# Fitting an antibody to the Ner protein

A loop proline sits where three antibody loops meet on the target, the DNA-binding protein Ner of Mu-like prophage FluMu. The site around it mixes nonpolar side chains, exposed backbone and charged helical surfaces. None of these antibodies has been made or assayed, so every structure and binding effect is computed.

Target sequence: MSVLEKPKKTAEQDWHRADILAELKKNGWSLRSLAKEGQVSYNTLKTVLDKSYPKMERLVANAIGVPPEVIWAGRFAERNKRPTLQHKY

Starting antibody Fv: VH: QVQLQQSGPRLVRPSQTLSLTCAISGDSVDKGFTWWSWIRQSPSRGLEWLGRTSARSGRPDDYAVSVKSRITVNPDTSRNQFTLQLNSVTPEDTALYYCARTEFDEEISGTAFEYWGQGTLVTVSS VL: QSALTQPASVSGSPGQSITISCTGTSSDIGRHNLVSWYQQHPDKAPKVLLYEVSKRPSGVSSRFSGSKSGNTASLTISGLQAEDQADYHCSSWAGPYTFVFGGGTKLTVL

Backbone model:
Amino acid sequence: MSVLEKPKKTAEQDWHRADILAELKKNGWSLRSLAKEGQVSYNTLKTVLDKSYPKMERLVANAIGVPPEVIWAGRFAERNKRPTLQHKY
Amino acid sequence: QVQLQQSGPRLVRPSQTLSLTCAISGDSVDKGFTWWSWIRQSPSRGLEWLGRTSARSGRPDDYAVSVKSRITVNPDTSRNQFTLQLNSVTPEDTALYYCARTEFDEEISGTAFEYWGQGTLVTVSS
Amino acid sequence: QSALTQPASVSGSPGQSITISCTGTSSDIGRHNLVSWYQQHPDKAPKVLLYEVSKRPSGVSSRFSGSKSGNTASLTISGLQAEDQADYHCSSWAGPYTFVFGGGTKLTVL
């Protein structure tokens, strides 16, 4: 496999933005009402639909009741490729 | 500090409804971004998550498949508590019942049960 | 009958390290990094030790650490102390909107 072609990772994809919005609505939230509750602007919260944004991802996940890794599996897979700090005993 | 205090009967006859209450202090049952669960424990099955509710959510509550047809979990904002009702019990429902809370914030995943009630041992027997 | 498999018991001496395994499937532990560990002393409710595989809540000793490989998560307790004698439970998000637990492991400190 060439350096320019990544091997396909099985299988986790981010939810589609329409599915995120539908699940928020099922939980009684619009983006505007959630932004108000989370004390952020609507435009700030809206960016999470298009871009990796950990703080906004947790705000949406909390409103839905699903961990953010479940909603944005692809984003979390990319984050897990980066070095992380390890804690020692 | 958030505390969960359980109450309810300790003996229930087969075919009856098991009803338990979890009273909350130090926070509100309708606090946004919180989910309130019931979990039970027995020697043969260990810990078993039963279901959860959110007072802020507008959608149906979540229940384990094994009890979904018999269980209801309800918040009660006027008394700052939430309840478990499990219908049509059998001796297999004998267990130590816990209420618990998950909170999704920047520091803790919503898959961790950080706060637990003290437990209520319920025996289902004739 | 538990969805996650743990050894029934483990033992160790003060000062040693021990590891407790928790094996699930590609649908739970193998799918997400959403494993939690709980310590339970006799007649007490469980207390969270780790979440998201390896993260420690404030106030939990750094002697507790966690890892995951494939479908198996591990809790390691270093510098074993008498107060560590307890039952230990793992849990995982199992989706959709569900949680599963291991059968529990009794740790004896000799």
């Amino acid at each position: 496999m060439s350096v320019l072609e990544k091997p396909k990772k099985t299988a986790e994809q981010d939810w589609h933005r329409a599915d995120i919005l539908a699940e928020l609505k099922k939980n009684g939230w619009s983006l505007r009402s959630l932004a108000k509750e989370g004390q952020v602007s609507y435009n700030t919260l809206k960016t999470v639909l298009d871009k990796s944004y950990p703080k906004m991802e947790r705000l949406v996940a909390n409103a839905i009741g699903v961990p953010p890794e479940v909603i944005w599996a692809g984003r979390f897979a990319e984050r897990n490729k980066r070095p992380t700090l390890q804690h020692k005993y | 500090q958030v505390q969960l205090q359980q109450s309810g009967p300790r003996l229930v006859r087969p075919s009856q409804t098991l009803s338990l209450t979890c009273a909350i202090s130090g926070d509100s049952v309708d606090k946004g971004f919180t989910w309130w669960s019931w979990i039970r424990q027995s020697p043969s099955r260990g810990l078993e998550w039963l279901g959860r509710t959110s007072a802020r959510s507008g959608r149906p509550d979540d229940y384990a498949v094994s009890v979904k047809s018999r269980i209801t979990v309800n918040p009660d904002t006027s008394r700052n508590q939430f309840t478990l009702q499990l219908n049509s019990v059998t001796p297999e429902d004998t267990a130590l019942y816990y209420c618990a809370r998950t909170e999704f914030d920047e520091e803790i995943s919503g898959t961790a049960f950080e706060y637990w009630g003290q437990g209520t041992l319920v025996t289902v027997s004739s | 009958q538990s969805a996650l498999t743990q050894p029934a018991s483990v033992s160790g001496s003060p000062g040693q390290s021990i590891t407790i395994s928790c094996t699930g499937t590609s649908s739970d532990i193998g799918r997400h990094n959403l494993v939690s560990w709980y310590q339970q002393h006799p007649d007490k409710a469980p207390k969270v030790l780790l979440y998201e595989v390896s993260k420690r809540p404030s106030g939990v000793s750094s002697r507790f650490s966690g890892s995951k490989s494939g479908n198996t998560a591990s809790l390691t307790i270093s510098g074993l102390q008498a107060e560590d004698q307890a039952d230990y439970h793992c849990s995982s998000w199992a989706g959709p909107y569900t949680f599963v637990f291991g059968g529990g492991t009794k740790l004896t400190v000799l």

Numbering runs sequentially along each chain. Antibody residues are marked heavy-chain or light-chain, and unmarked residues belong to Ner. Each variant is built from, and compared with, the incumbent, the best design so far.

## The W29 and E37 patch

Variant 1 is heavy-chain R56→K. The arginine lies against W29 and forms a salt bridge with E37. Is the replacement beneficial, detrimental or neutral?

Prediction: Detrimental, so the starting design stays. No reliable bound structure emerges. Lysine keeps the charge, but in this setting it may substitute poorly for arginine's broad, flat tip.

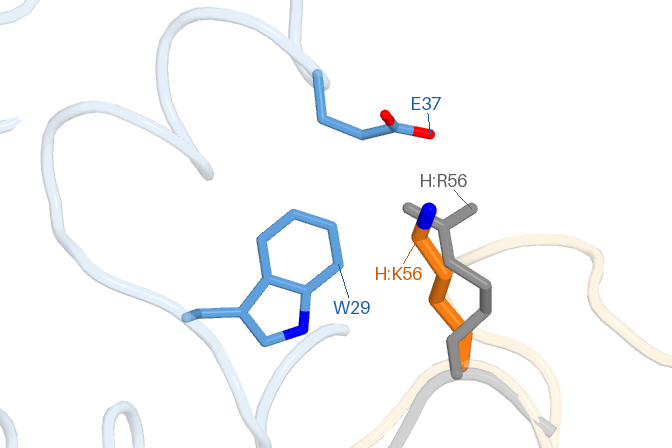
Heavy-chain R56→K is overlaid on the earlier pose near W29 and E37, with the old side chain gray, the new one orange and target residues blue. Each close-up shows one of several predicted models, with close polar atoms joined by dashes; a bond that most other predictions lack is treated as absent in the text.

Variant 2 is heavy-chain F33→I + R56→K + S109→H. The phenylalanine contacts L34, E37, L59, N62 and A63, the arginine meets W29 and E37, and the serine has no steady partner. Does this undermine what the incumbent does well?

Prediction: No, it builds on it and becomes the incumbent. Isoleucine rests against W29, E37, N62 and A63, lysine pairs with E37, and histidine finds no lasting contact. Light-chain Y97 gains L4, while light-chain H32 loses its packing with V70. Since the lysine alone was unfavorable, the benefit probably comes from its companions or from the combination.

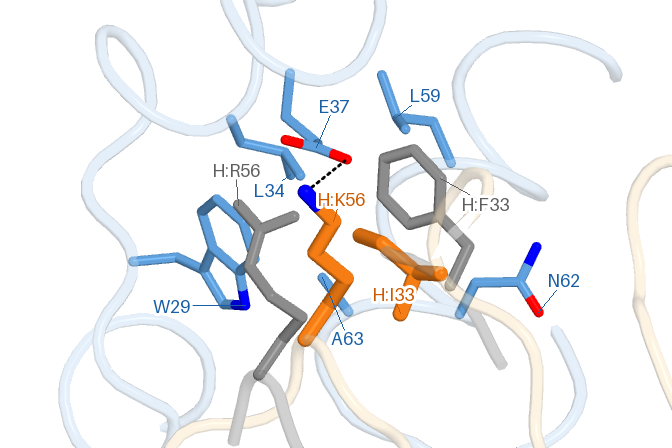
Heavy-chain F33→I + R56→K are shown with W29, L34, E37, L59, N62 and A63.

## The stretch from I64 to V70

Variant 3 is heavy-chain F104→I + light-chain N33→D + light-chain L34→N. The phenylalanine covers A61, N62, V66, P67 and P68, with a backbone hydrogen bond to N62. The asparagine's backbone bonds to E69, and the leucine touches P67. Would this variant outcompete the incumbent?

Prediction: No, it would plausibly lose by a wide margin. Its placement is uncertain. Reduced nonpolar coverage of P67 and a new negative charge near E69 could both contribute.

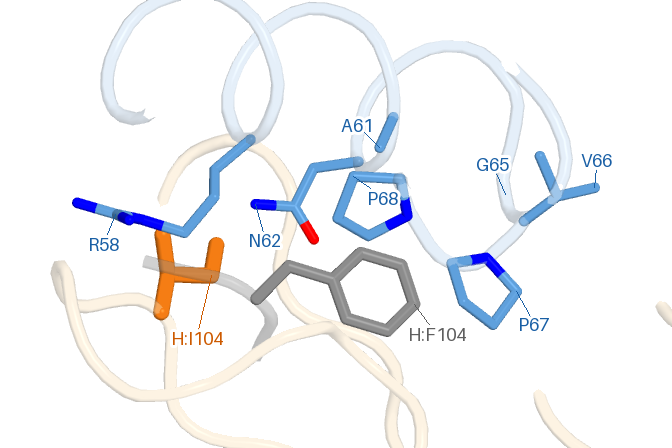
Heavy-chain F104→I is overlaid on the earlier pose near A61, N62, V66, P67 and P68.

Variant 4 is light-chain H32→D, at a histidine that only grazes E69 and V70. Is it at least as good as the incumbent?

Prediction: No, it falls far short, with no dependable pose. Repulsion between aspartate and E69 is a reasonable inference, since charges interact without close packing.

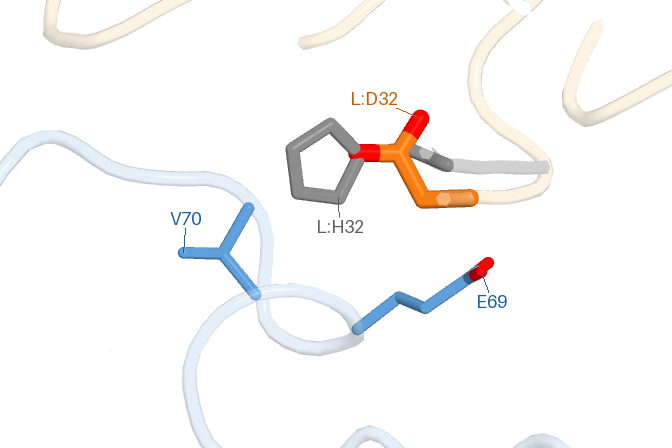
Light-chain H32→D is overlaid on the earlier pose beside E69 and V70.

Variant 5 is heavy-chain D105→L + light-chain G30→Y + light-chain W93→I. The aspartate brushes R58 and N62, the glycine has no steady contact, and the tryptophan spans V66, P67 and V70. Does this mature affinity?

Prediction: No, expected affinity erodes. The new contacts cannot be assigned with confidence. Losing the broad tryptophan ring is a plausible cause, though this variant does not isolate it.

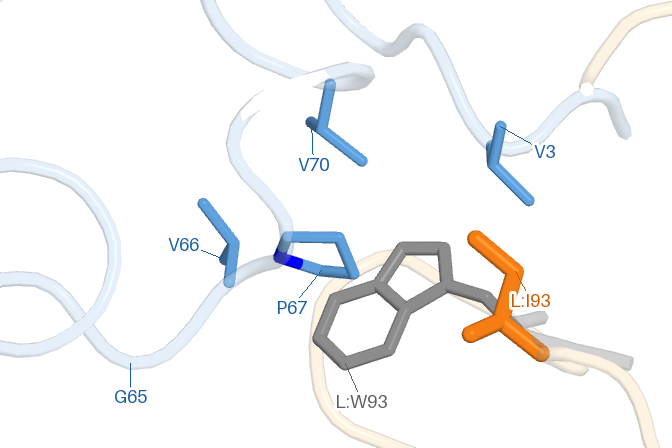
Light-chain W93→I is shown with G65, V66, P67 and V70.

Variant 6 is light-chain Y97→R. The tyrosine sits against L4, G65 and V66 and hydrogen-bonds to E23. Would this count as affinity maturation?

Prediction: Yes, modelled affinity rises greatly, and this becomes the incumbent. Arginine gives up those contacts for a hydrogen bond to the I64 backbone. I64 ends a helix, where exposed carbonyl oxygens probably suit a long, positively charged donor.

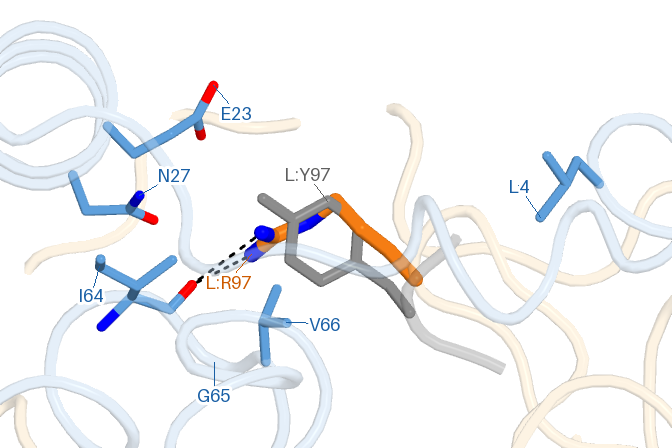
Light-chain Y97→R is shown with L4, E23, N27, I64, G65 and V66.

Variant 7 is light-chain L34→Y, where leucine nestles against P67 and E69. Which label fits: beneficial, detrimental or neutral?

Prediction: Strongly detrimental. Tyrosine keeps those partners and adds P68. Across the interface, heavy-chain I33 loses A63, whose backbone now bonds to heavy-chain R59. The larger ring may disturb the overall fit despite its extra contact.

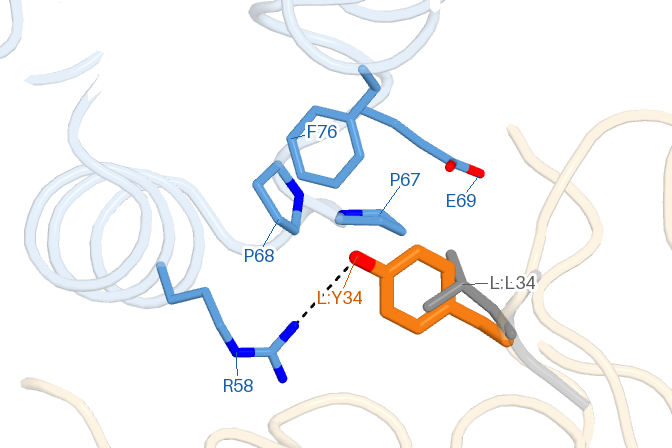
Light-chain L34→Y is shown near P67, P68 and E69, with the old binder overlaid on the new pose.

Variant 8 is heavy-chain I33→M + light-chain R31→S + light-chain W93→S. The isoleucine contacts W29, E37, N62 and A63, the arginine skims E12, and the tryptophan covers V66 and P67. Does this undermine the incumbent's strengths?

Prediction: Yes, severely, and no trustworthy pose results. Serine is probably too small and polar to stand in for tryptophan, although the other replacements may share the blame.

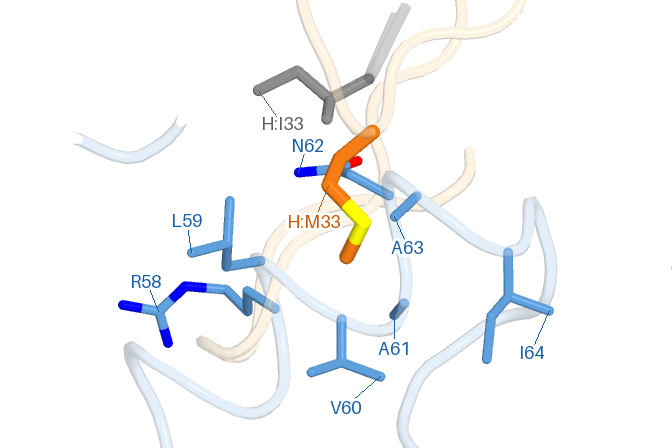
Heavy-chain I33→M is overlaid on the earlier pose beside the helix from R58 to I64.

Variant 9 is light-chain W93→V alone, replacing the ring that covers V66 and P67. What is the call: keep, cut or indifferent?

Prediction: Cut; computed binding worsens. Valine hardly reaches P67. Light-chain P96 picks up V66 and heavy-chain R59 bonds to the A63 backbone, but heavy-chain I33 loses E37 and A63. Together with the isoleucine and serine variants, this suggests that the position needs breadth as well as hydrophobicity.

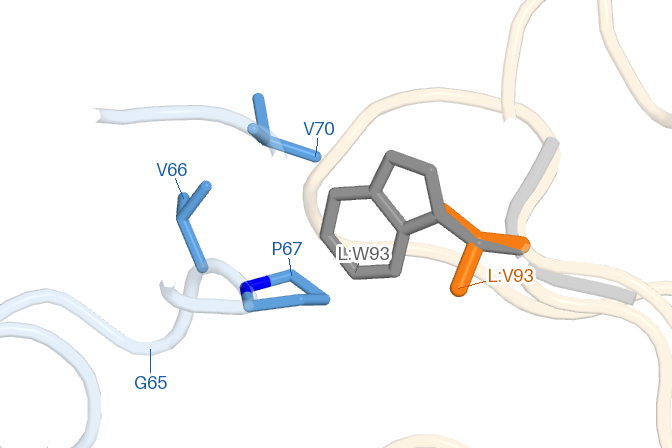
Light-chain W93→V is shown with G65, V66, P67 and V70.

Variant 10 is light-chain N33→S, at an asparagine now in only faint contact with E69. Would it outcompete the incumbent?

Prediction: Plausibly not; they look evenly matched, and the incumbent stays. Serine bonds to E69 through its backbone, an interaction that probably depends little on which small, neutral side chain is attached.

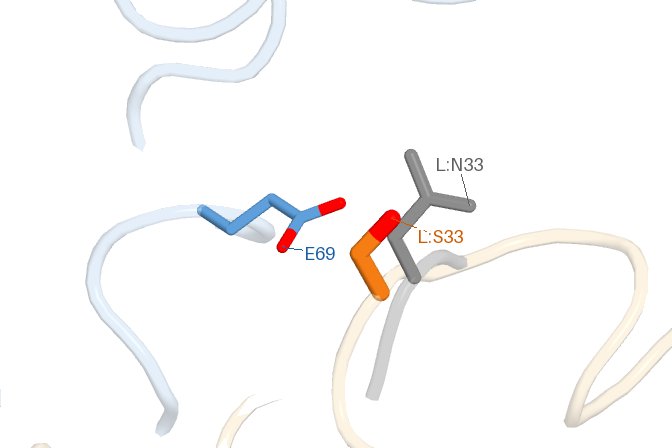
Light-chain N33→S is shown beside E69.

## The N27 edge and its neighbors

Variant 11 is heavy-chain S57→P + heavy-chain H109→S + light-chain L34→Y. The serine grazes N27, the histidine brushes R58 and P68, and the leucine lies against P67 and E69. The bar is matching the incumbent. Does this clear it?

Prediction: No, it falls short. Proline skims G28, the new serine has no steady partner, and tyrosine keeps leucine's contacts while bonding to the E69 backbone. Heavy-chain R59 trades its N27 hydrogen bond for contact with A63, and heavy-chain I33 loses E37 and A63. The resemblance to variant 7 casts suspicion on the tyrosine.

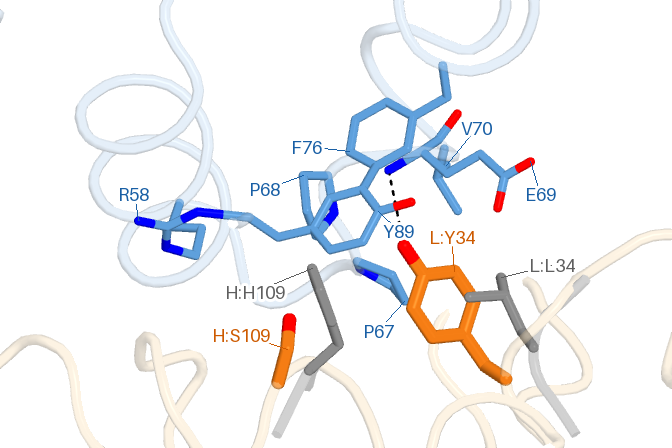
Light-chain L34→Y + heavy-chain H109→S are shown with R58, P67, P68 and E69.

Variant 12 is heavy-chain K56→S + R59→N + T111→Y. The lysine rests on W29 and the threonine on P67. The arginine forms a salt bridge with E23, hydrogen-bonds to N27, and lies against both N27 and the like-charged K26. Is this affinity-maturing?

Prediction: No, expected affinity drops sharply. Serine retains W29, tyrosine covers P67 and P68, and heavy-chain S57 gains packing with N27. However, asparagine holds no steady contact, and heavy-chain I33 loses E37. Removing the arginine's polar network may be the main cost.

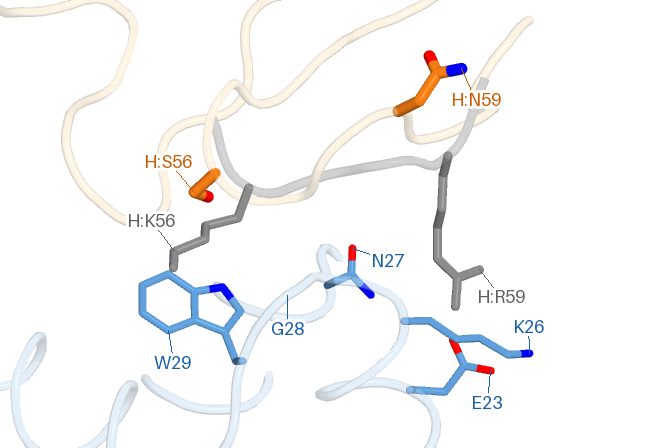
Heavy-chain R59→N + K56→S are shown with E23, K26, N27, G28 and W29.

Variant 13 is light-chain G30→D + E52→T + R97→Y. Neither the glycine nor the glutamate has a steady partner, while the arginine bonds to the I64 backbone. Beneficial, detrimental or neutral?

Prediction: Strongly detrimental, and the pose shifts. Aspartate stays unengaged, threonine grazes E69, and tyrosine regains E23, G65 and V66. Light-chain N33 engages E69, and heavy-chain K56 leaves W29 for a salt bridge with E37. Undoing variant 6 probably explains much of the loss.

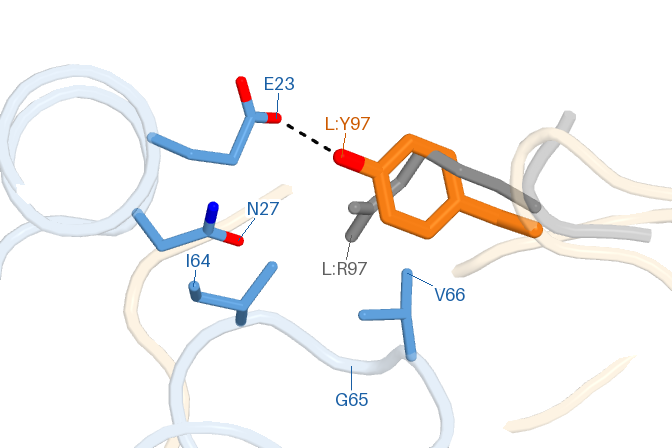
Light-chain R97→Y is shown with E23, N27, I64, G65 and V66.

## The R58 to I64 helix and the adjoining patch

Variant 14 is heavy-chain F104→D. In the incumbent, the ring presses against A61 and N62. Does the replacement undermine the interface?

Prediction: Yes, badly, leaving no credible bound arrangement. Aspartate offers less packing surface, and its charge is probably costly to bury against the helix.

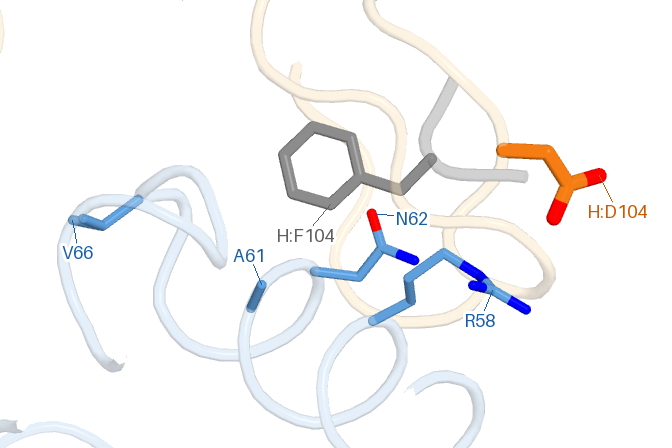
Heavy-chain F104→D is overlaid on the earlier pose near R58, A61, N62 and V66.

Variant 15 is heavy-chain E106→G + light-chain N33→L + light-chain R97→I. The glutamate forms a salt bridge with R58, the asparagine brushes E69, and the arginine bonds to the I64 backbone. Keep, cut or indifferent?

Prediction: Cut; modelled binding is far weaker. Leucine makes a backbone hydrogen bond to E69, but glycine scarcely meets R58, and isoleucine only skims L4 and V66. The lost salt bridge and I64 bond are both likely costs, and cannot be separated here.

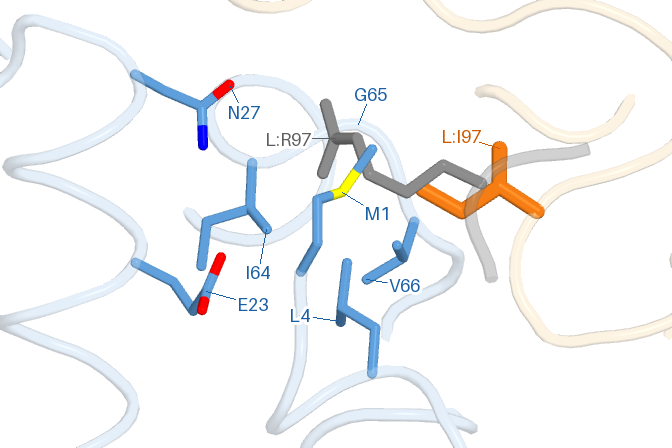
Light-chain R97→I is shown with L4, E23, N27, I64 and V66.

Variant 16 is heavy-chain I33→F + heavy-chain D105→T + light-chain R97→Y. The isoleucine contacts W29, E37, N62 and A63, the aspartate grazes R58, and the arginine bonds to the I64 backbone. Would this outcompete the incumbent?

Prediction: No, it would plausibly lose heavily. Phenylalanine adds L59, threonine disengages, tyrosine meets E23 and V66, and heavy-chain K56 pairs with E37. Those gains apparently fail to offset the missing arginine, though the other replacements could also hurt.

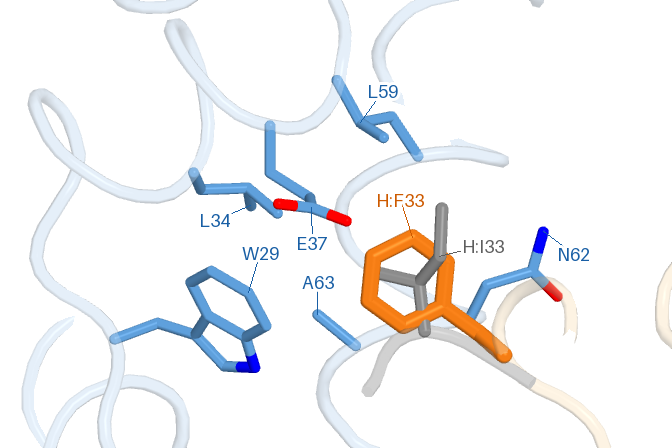
Heavy-chain I33→F is shown with W29, L34, E37, L59, N62 and A63.

Variant 17 is heavy-chain G32→K, at a glycine that lightly touches W29 and N62. Does it at least match the incumbent?

Prediction: Yes, and it far surpasses it, becoming the incumbent. Lysine lies against W29 and makes a backbone hydrogen bond to E37. Heavy-chain D105 settles on R58, heavy-chain E106 reaches F76, and light-chain R97 bonds to N27. Meanwhile, heavy-chain I33 releases W29 and E37, and heavy-chain R59 loses its N27 hydrogen bond. A long, positive side chain probably suits this aromatic and acidic patch, and the wider adjustments may contribute.

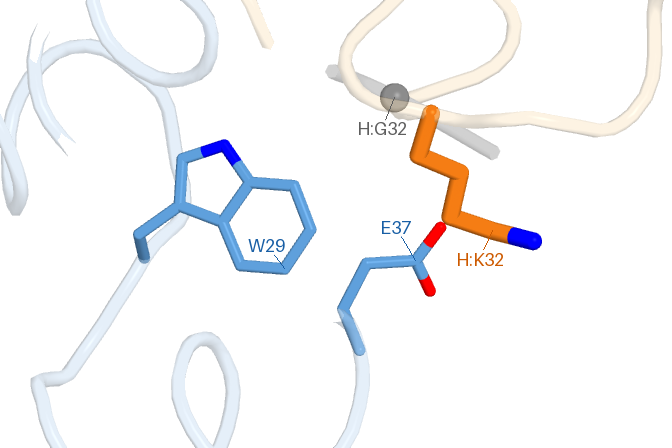
Heavy-chain G32→K is shown beside W29 and E37.

## The whole interface

Variant 17 is the best overall, with a confidently modelled interface and far better predicted binding than the start. It carries heavy-chain G32→K + F33→I + R56→K + S109→H and light-chain Y97→R.

Final sequence: VH: QVQLQQSGPRLVRPSQTLSLTCAISGDSVDKKITWWSWIRQSPSRGLEWLGRTSAKSGRPDDYAVSVKSRITVNPDTSRNQFTLQLNSVTPEDTALYYCARTEFDEEIHGTAFEYWGQGTLVTVSS VL: QSALTQPASVSGSPGQSITISCTGTSSDIGRHNLVSWYQQHPDKAPKVLLYEVSKRPSGVSSRFSGSKSGNTASLTISGLQAEDQADYHCSSWAGPRTFVFGGGTKLTVL

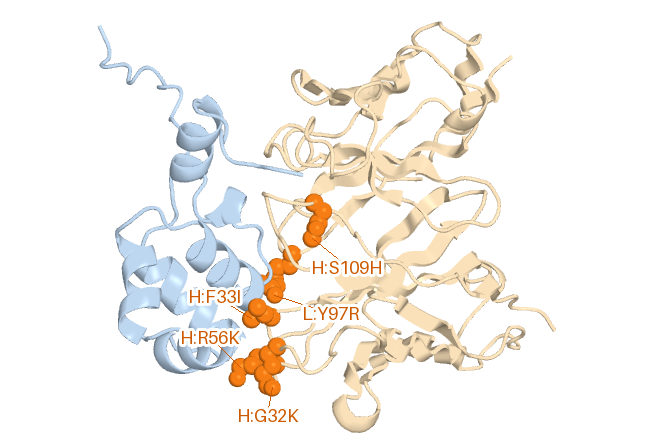
The final complex shows Ner in pale blue and the antibody in pale orange, with side chains that differ from the start as orange spheres.

The predictions most clearly favor long, positive side chains at heavy-chain K32, beside W29 and E37, and at light-chain R97, reaching N27 and the I64 backbone. Each improves the design as a lone replacement.

Around N62, V66 and P67, they favor broad aromatic rings at heavy-chain F104 and light-chain W93, with a modest nonpolar side chain at light-chain L34. Support for heavy-chain I33 against the helix, heavy-chain R59 beside N27, and the acidic heavy-chain D105 and E106 facing R58 is less direct, because it comes from combined replacements.

They discourage shrinking either ring, enlarging light-chain L34 to tyrosine, and placing aspartate at heavy-chain position 104 or at light-chain position 32, next to E69.